Side-chain edits in a nanobody designed against a CdiI domain protein

The target is a CdiI immunity protein domain-containing protein, and the sequence used here may be a single domain of it. The nanobody is modelled against a site made of a helical stretch, several strands and the neighbouring loops, where aromatic and aliphatic side chains lie among many acidic ones. All structures and binding effects described here are computed estimates, and it would take experiments to confirm them.

Target sequence: MGFEGAVWRLMRQEELLGEIVIDEADFPWLNGRFVPTPTFSEVKPWFDASLALMEAEEYEQFDHAYERIADTLSLVAPSGPVAEFLLHISDDRAWFRWSDEPFGDG

Starting nanobody: DVQLVESGGGLVQPGGSLRLSCVASGFTIELGAMGWVRQAPGKGLEWVSEIFGYILIFYADSVKGRFAISRDNAKNTLYLQMNRLKPEDTAVYYCARGEPKNPGIIYAGQGTQVTVSS

Numbering is sequential along each chain and follows no antibody scheme. Each trial makes one edit to the nanobody and is compared with the baseline, meaning the best design up to that point.

Trial 1 is L56Y, in CDR2, where the leucine lies against the target's strand residues E84, F85, R97 and W98. The result is a large predicted loss. The variant cannot be placed reliably on the target, so there are no new contacts to read. A plausible reason is that a long, rigid ring with a polar tip fits poorly in a space that suits leucine.

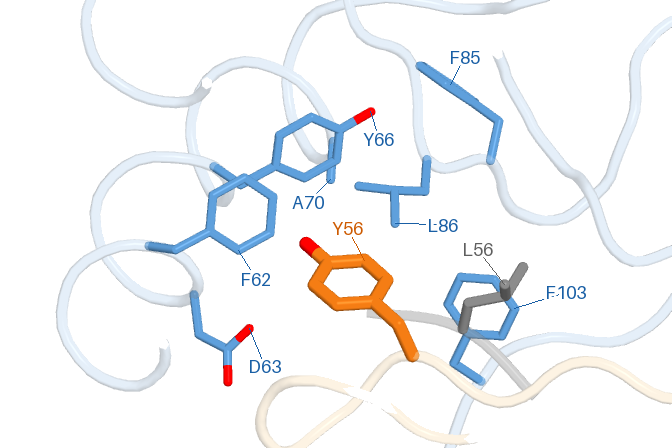
L56Y, with the old side chain in gray, the new one in orange and target residues including Y66, F85 and L86 in blue. Each close-up shows one of several predicted models, with close polar atoms joined by dashes; the description keeps to bonds found in a majority of the models.

Trial 2, A33G, removes a methyl group at the end of CDR1 that only grazes the target's R97. This gives a predicted loss, and the binding mode becomes uncertain. So faint a contact hardly explains the result. The methyl may instead support the nanobody's own packing, or glycine may leave the backbone too mobile.

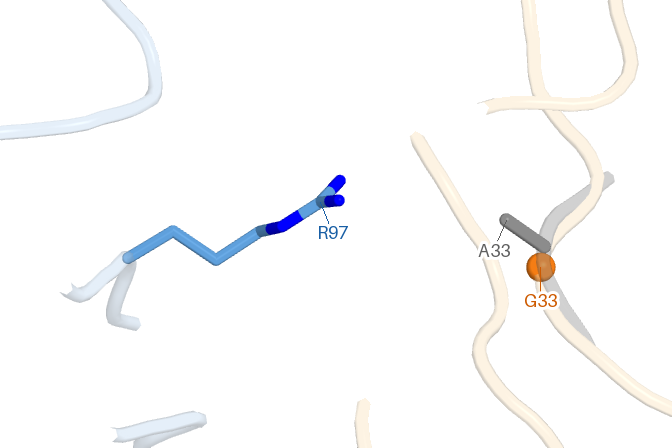
A33G beside the target's R97.

Trial 3 is I55V. This CDR2 isoleucine rests on F62, D63 and Y66 in the target's helical stretch. Shortening it brings a large predicted loss, with no dependable model of the complex. Valine keeps the branching and the hydrophobic character, which suggests that the exact fit of isoleucine against the two aromatic rings matters.

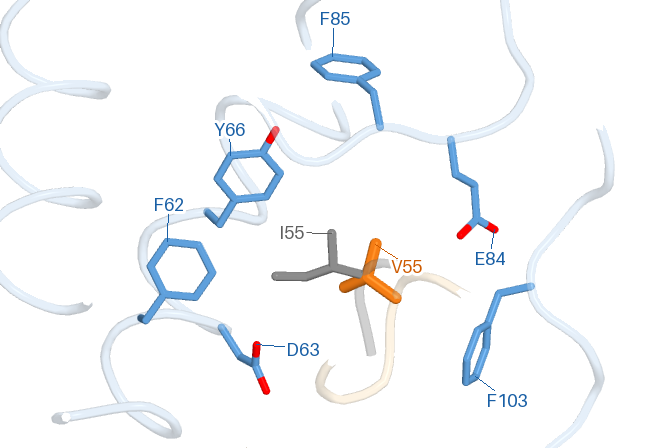
I55V with target residues including F62, D63 and Y66.

In trial 4, F52T replaces a CDR2 phenylalanine that sits among the target's M54, F62 and L86. A large loss is predicted, and the nanobody no longer has a well-defined placement. Those target residues form a hydrophobic patch spanning helix and strand, and threonine is probably too small and too polar to cover it.

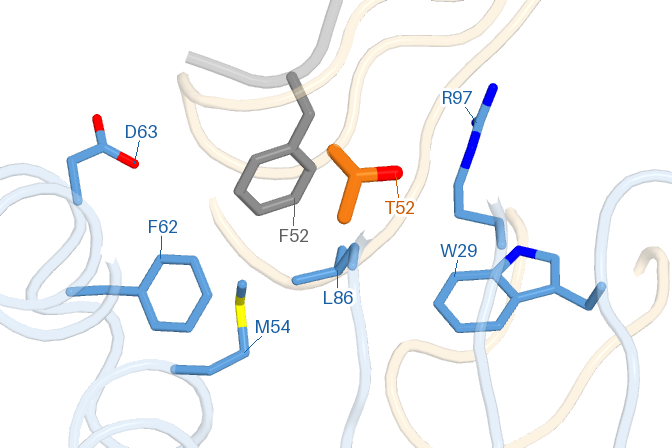
F52T and the surrounding target residues, among them M54, F62 and L86.

Trial 5, I55R, puts a long, positive side chain in place of the isoleucine that contacts target F62, D63 and Y66. It comes out as a large predicted loss. No trustworthy contacts emerge, so there is no evidence of a salt bridge to D63. Together with the valine result, this suggests that the spot needs a well-fitted hydrophobic group, even with an acid next door.

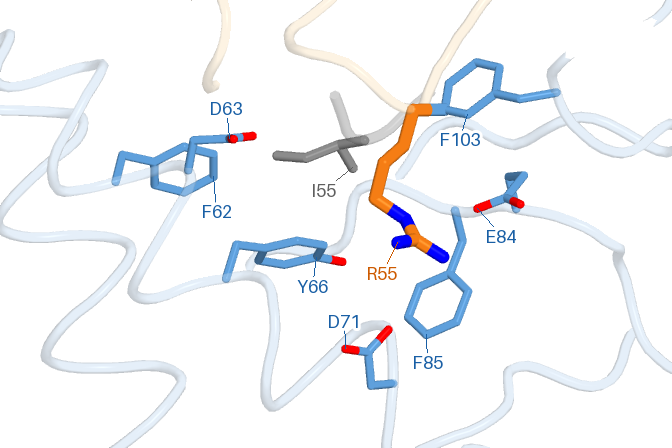
I55R shown with target residues including F62, D63, Y66 and E84.

Trial 6 is G32A, which adds a methyl to a CDR1 glycine in marginal contact with the target's Y59. The edit leads to a predicted loss and leaves the arrangement of the complex unresolved. The contacts say little about why. Glycine can adopt backbone angles that strain other residues, and the loop may rely on that.

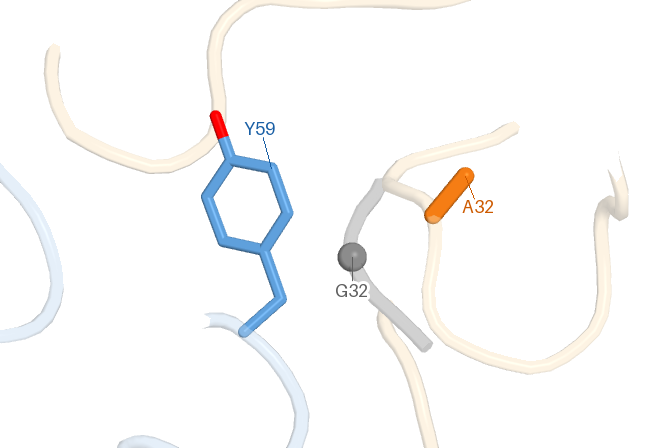
G32A next to the target's Y59.

Trial 7 makes the same exchange in CDR2, G53A, where the glycine just brushes target D63 and F103. Here the predicted loss is large, again without a reliable bound model. This glycine lies between the nanobody's F52 and I55, so a clash or a change in the turn could plausibly displace both.

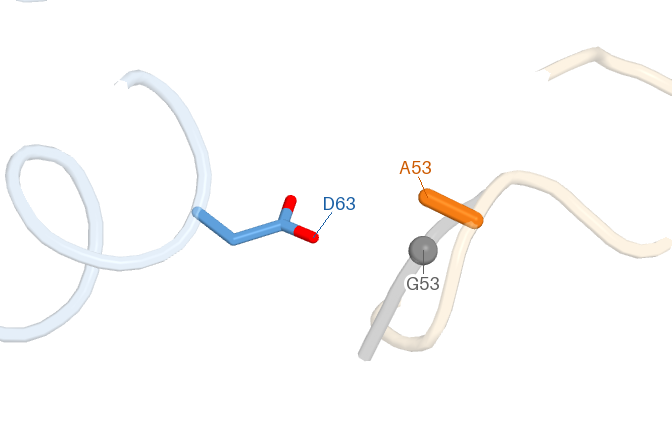
G53A next to the target's D63.

Trial 8, Y54F, takes the hydroxyl off a CDR2 tyrosine that leans on the target's loop residue F103. The outcome is a large predicted loss, and the variant has no clear position on the target. The contacts do not explain this, since phenylalanine keeps the ring and the starting model shows no hydrogen bond from the hydroxyl to the target.

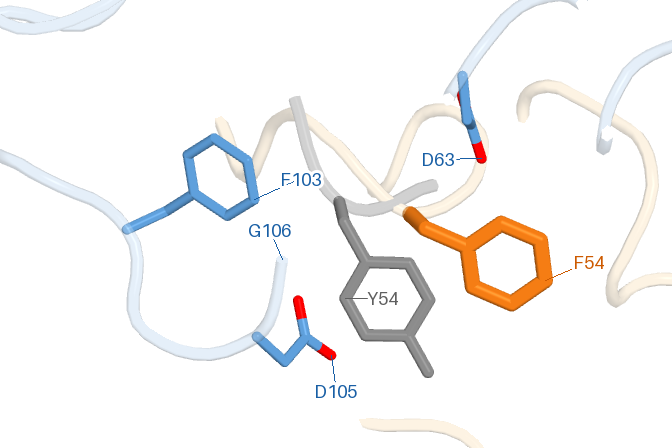
Y54F with target residues D63, F103, D105 and G106.

Trial 9 is Y54K, exchanging that same ring on target F103 for a flexible, charged chain. This is a predicted loss, though a milder one than with phenylalanine. The complex is too uncertain to show what lysine touches. Losing the aromatic contact may contribute, but that cannot explain why phenylalanine fares worse. The starting design remains the baseline.

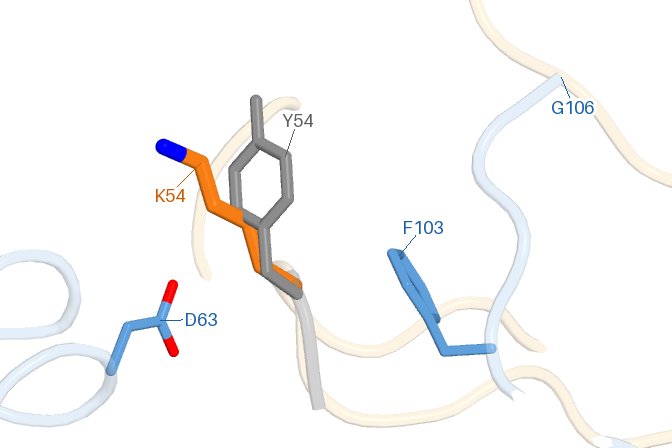
Y54K with target residues D63, F103 and G106.

Trial 10 is L31Y, in CDR1, where the leucine meets Y59 and E60 on the target's helical stretch. It yields a predicted gain. The tyrosine keeps both contacts and also reaches target D63, while the nanobody's Y54 now packs against D63 and forms a backbone hydrogen bond to it. The larger ring probably covers the helix better and helps settle CDR2 alongside. L31Y is carried into the baseline.

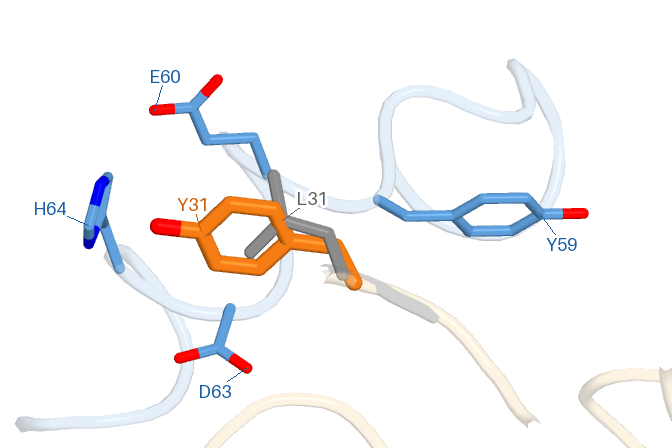
L31Y against target residues Y59, E60, D63 and H64.

Trial 11, I57K, changes a CDR2 residue that makes a backbone hydrogen bond to target S99 and lies against F103 and G104. A large predicted loss follows, with no credible placement of the nanobody. Lysine could in principle make the same backbone bond, so the likelier problem is the side chain. Branched isoleucine favors an extended backbone and offers the target's loop a compact nonpolar surface.

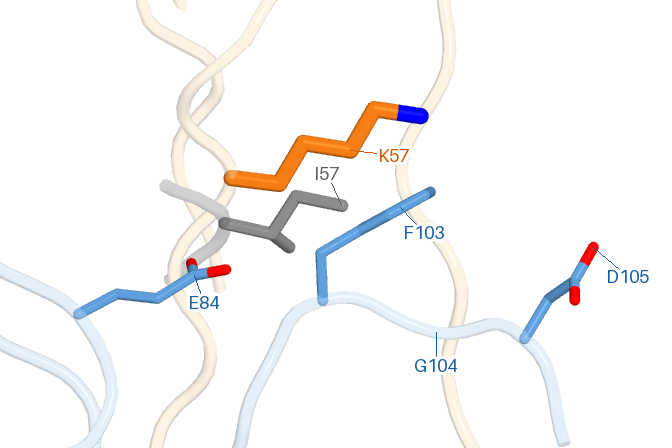
I57K near target residues E84, F103, G104 and D105.

Trial 12 is Y54S. In the current baseline, this tyrosine touches target D63 and F103 and has its backbone hydrogen bond to D63. The edit registers as a predicted loss. Serine keeps the backbone bond and some contact with F103, and it trades the packing on D63 for another hydrogen bond to that residue. The added bond apparently does not make up for the surface of the ring.

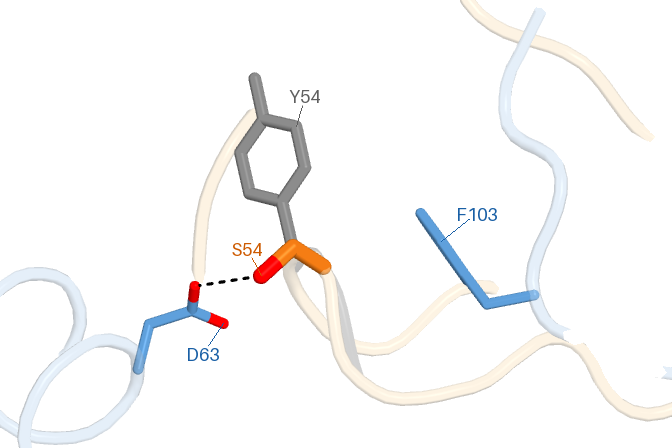
Y54S with the target's D63 and F103.

Trial 13, Y54Q, tries a longer polar side chain in place of the ring that contacts target D63 and F103. The prediction is again a loss. Glutamine retains the backbone bond and the packing at D63 but gives up F103. Serine and glutamine each pack against only one of the two partners, which suggests that in this baseline it helps to span both.

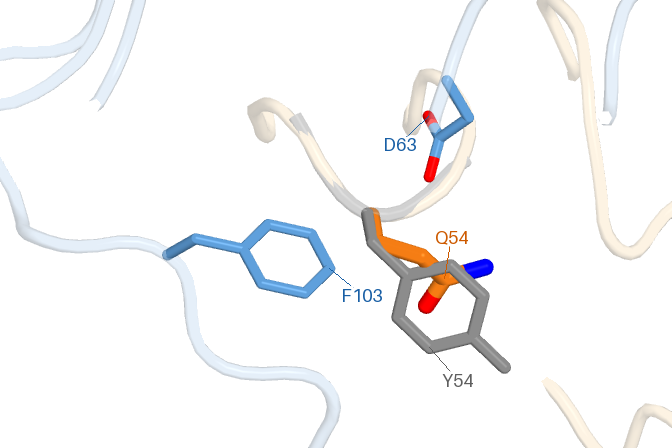
Y54Q with the target's D63 and F103.

Trial 14 moves to CDR3 with P100I, where the proline sits against target M54 and Y59. Predicted binding is essentially unchanged. Isoleucine touches the same pair, and elsewhere the nanobody's W47 picks up target P28 while its K101 loses target M54. Either nonpolar side chain seems able to do the job, and the baseline keeps proline.

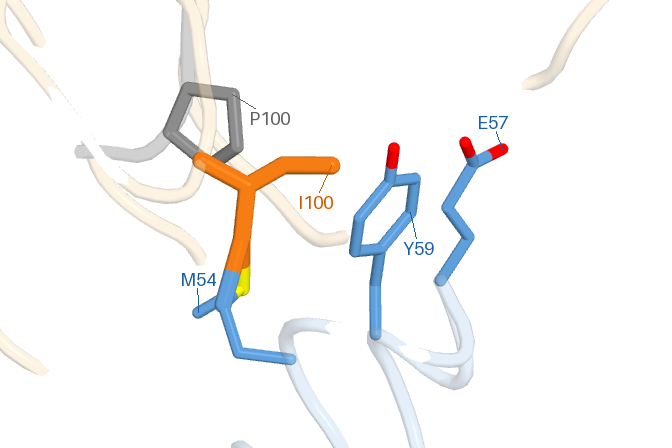
P100I among target residues M54, E57 and Y59.

Trial 15 repeats Y54F, now with Y31 in the nanobody and with the old tyrosine contacting both target D63 and F103. This time there is no appreciable predicted change, and tyrosine stays. Phenylalanine preserves both contacts and the backbone hydrogen bond, so the hydroxyl looks dispensable here. The only sequence difference from the trial 8 variant is L31Y, which may steady the interface enough to tolerate the edit. An outcome on one baseline need not carry over to another.

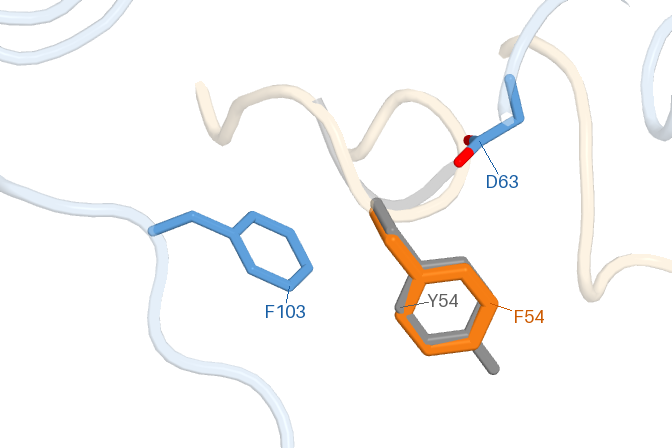
Y54F with the target's D63 and F103.

Trial 16 is I106K, toward the end of CDR3, where the isoleucine has no consistent contact with the target. A gain is predicted. The lysine forms a salt bridge with the target's loop residue E57. Nearby, the nanobody's P100 gains E57 and loses Y59, and its K101 loses target M54. The likely benefit is that an idle position now supplies a complementary charge to the acidic site. I106K joins L31Y in the baseline.

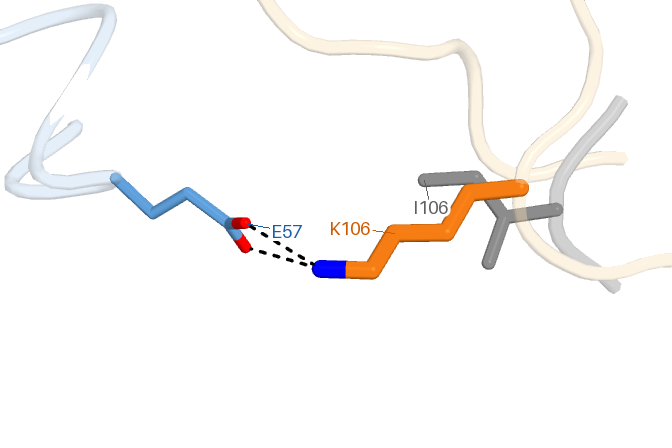
I106K and the target's E57.

Trial 17 is K101L. This CDR3 lysine lies along target L51 and E55, forms a salt bridge with E55 and makes a backbone hydrogen bond to W95. The swap produces a predicted gain. Leucine gives up the salt bridge but keeps the other contacts and adds target M54 and H88, while the nanobody's P100 regains target Y59. Filling this partly hydrophobic space between helix and strand is probably worth more than the charge pair, which carries the cost of stripping water from both partners. K101L is carried forward too.

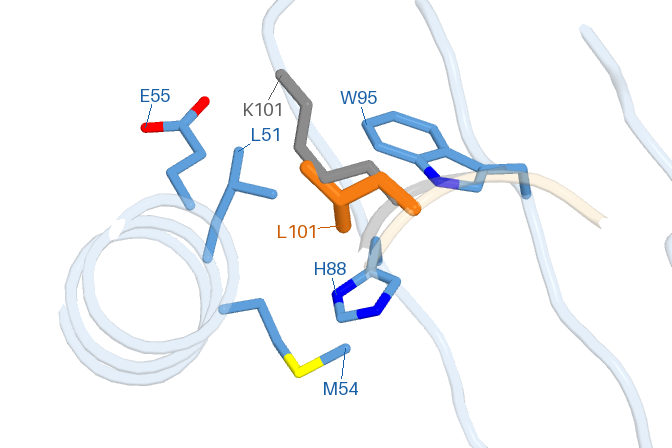
K101L among target residues L51, M54, E55, H88 and W95.

Trial 18, P103F, replaces a CDR3 proline that nestles against target D26 and W29. It ends in a predicted loss. The phenylalanine contacts target P28 instead, the nanobody's W47 loses its own contact with P28, and L101 loses the backbone hydrogen bond to target W95. Proline probably both fits the local surface and holds CDR3 in shape, so a bulky replacement disturbs contacts beyond its own.

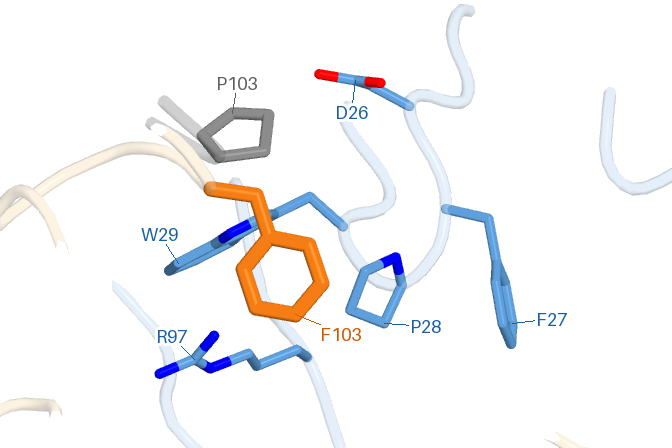
P103F with target residues D26, F27, P28, W29 and R97.

The best design overall is the one from trial 17, which carries L31Y, K101L and I106K. It shows a large predicted gain over the start, and its interface is modelled with confidence.

Final nanobody: DVQLVESGGGLVQPGGSLRLSCVASGFTIEYGAMGWVRQAPGKGLEWVSEIFGYILIFYADSVKGRFAISRDNAKNTLYLQMNRLKPEDTAVYYCARGEPLNPGIKYAGQGTQVTVSS

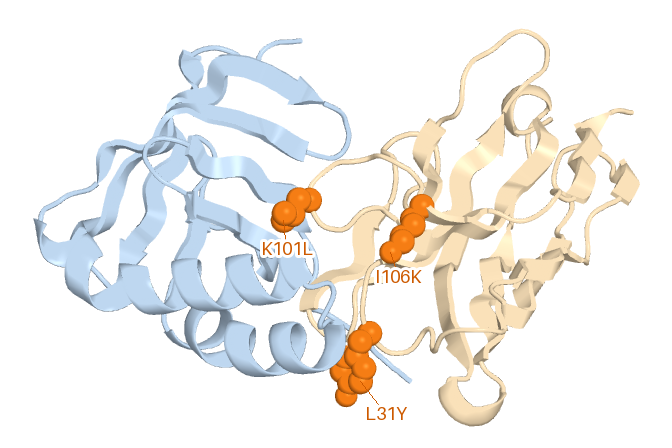
The whole final complex, with the target in pale blue, the nanobody in pale orange and the side chains that differ from the start as orange spheres.

For this target, the predictions favor a closely fitted hydrophobic CDR2. That means F52 on the target's M54, F62 and L86, I55 against its F62 and Y66, L56 on its strands, and I57 beside its F103 with a backbone bond to S99. Position 54 does best with an aromatic ring spanning target D63 and F103, and tyrosine is the safer choice because phenylalanine matches it only alongside Y31. The nanobody's W47 and F58 on the loop around target P28, and its E50 paired with target R97, also belong to the modelled interface, though no edit tests them.

Around that core, the predictions favor tyrosine at 31 to cover the target's helix, leucine at 101 to reach its M54 and H88, and lysine at 106 to pair with its E57. Nanobody position 100 accepts proline or isoleucine, while 103 prefers proline to phenylalanine. They disfavor enlarging the nanobody's G32 or G53, trimming its A33, and resizing the hydrophobic residues at 52, 55 and 56. Although the target is acidic, positive charge at nanobody positions 54, 55 and 57 brings predicted losses, and leucine outdoes lysine at 101. Added charge is favored where it can reach an acid without displacing good packing.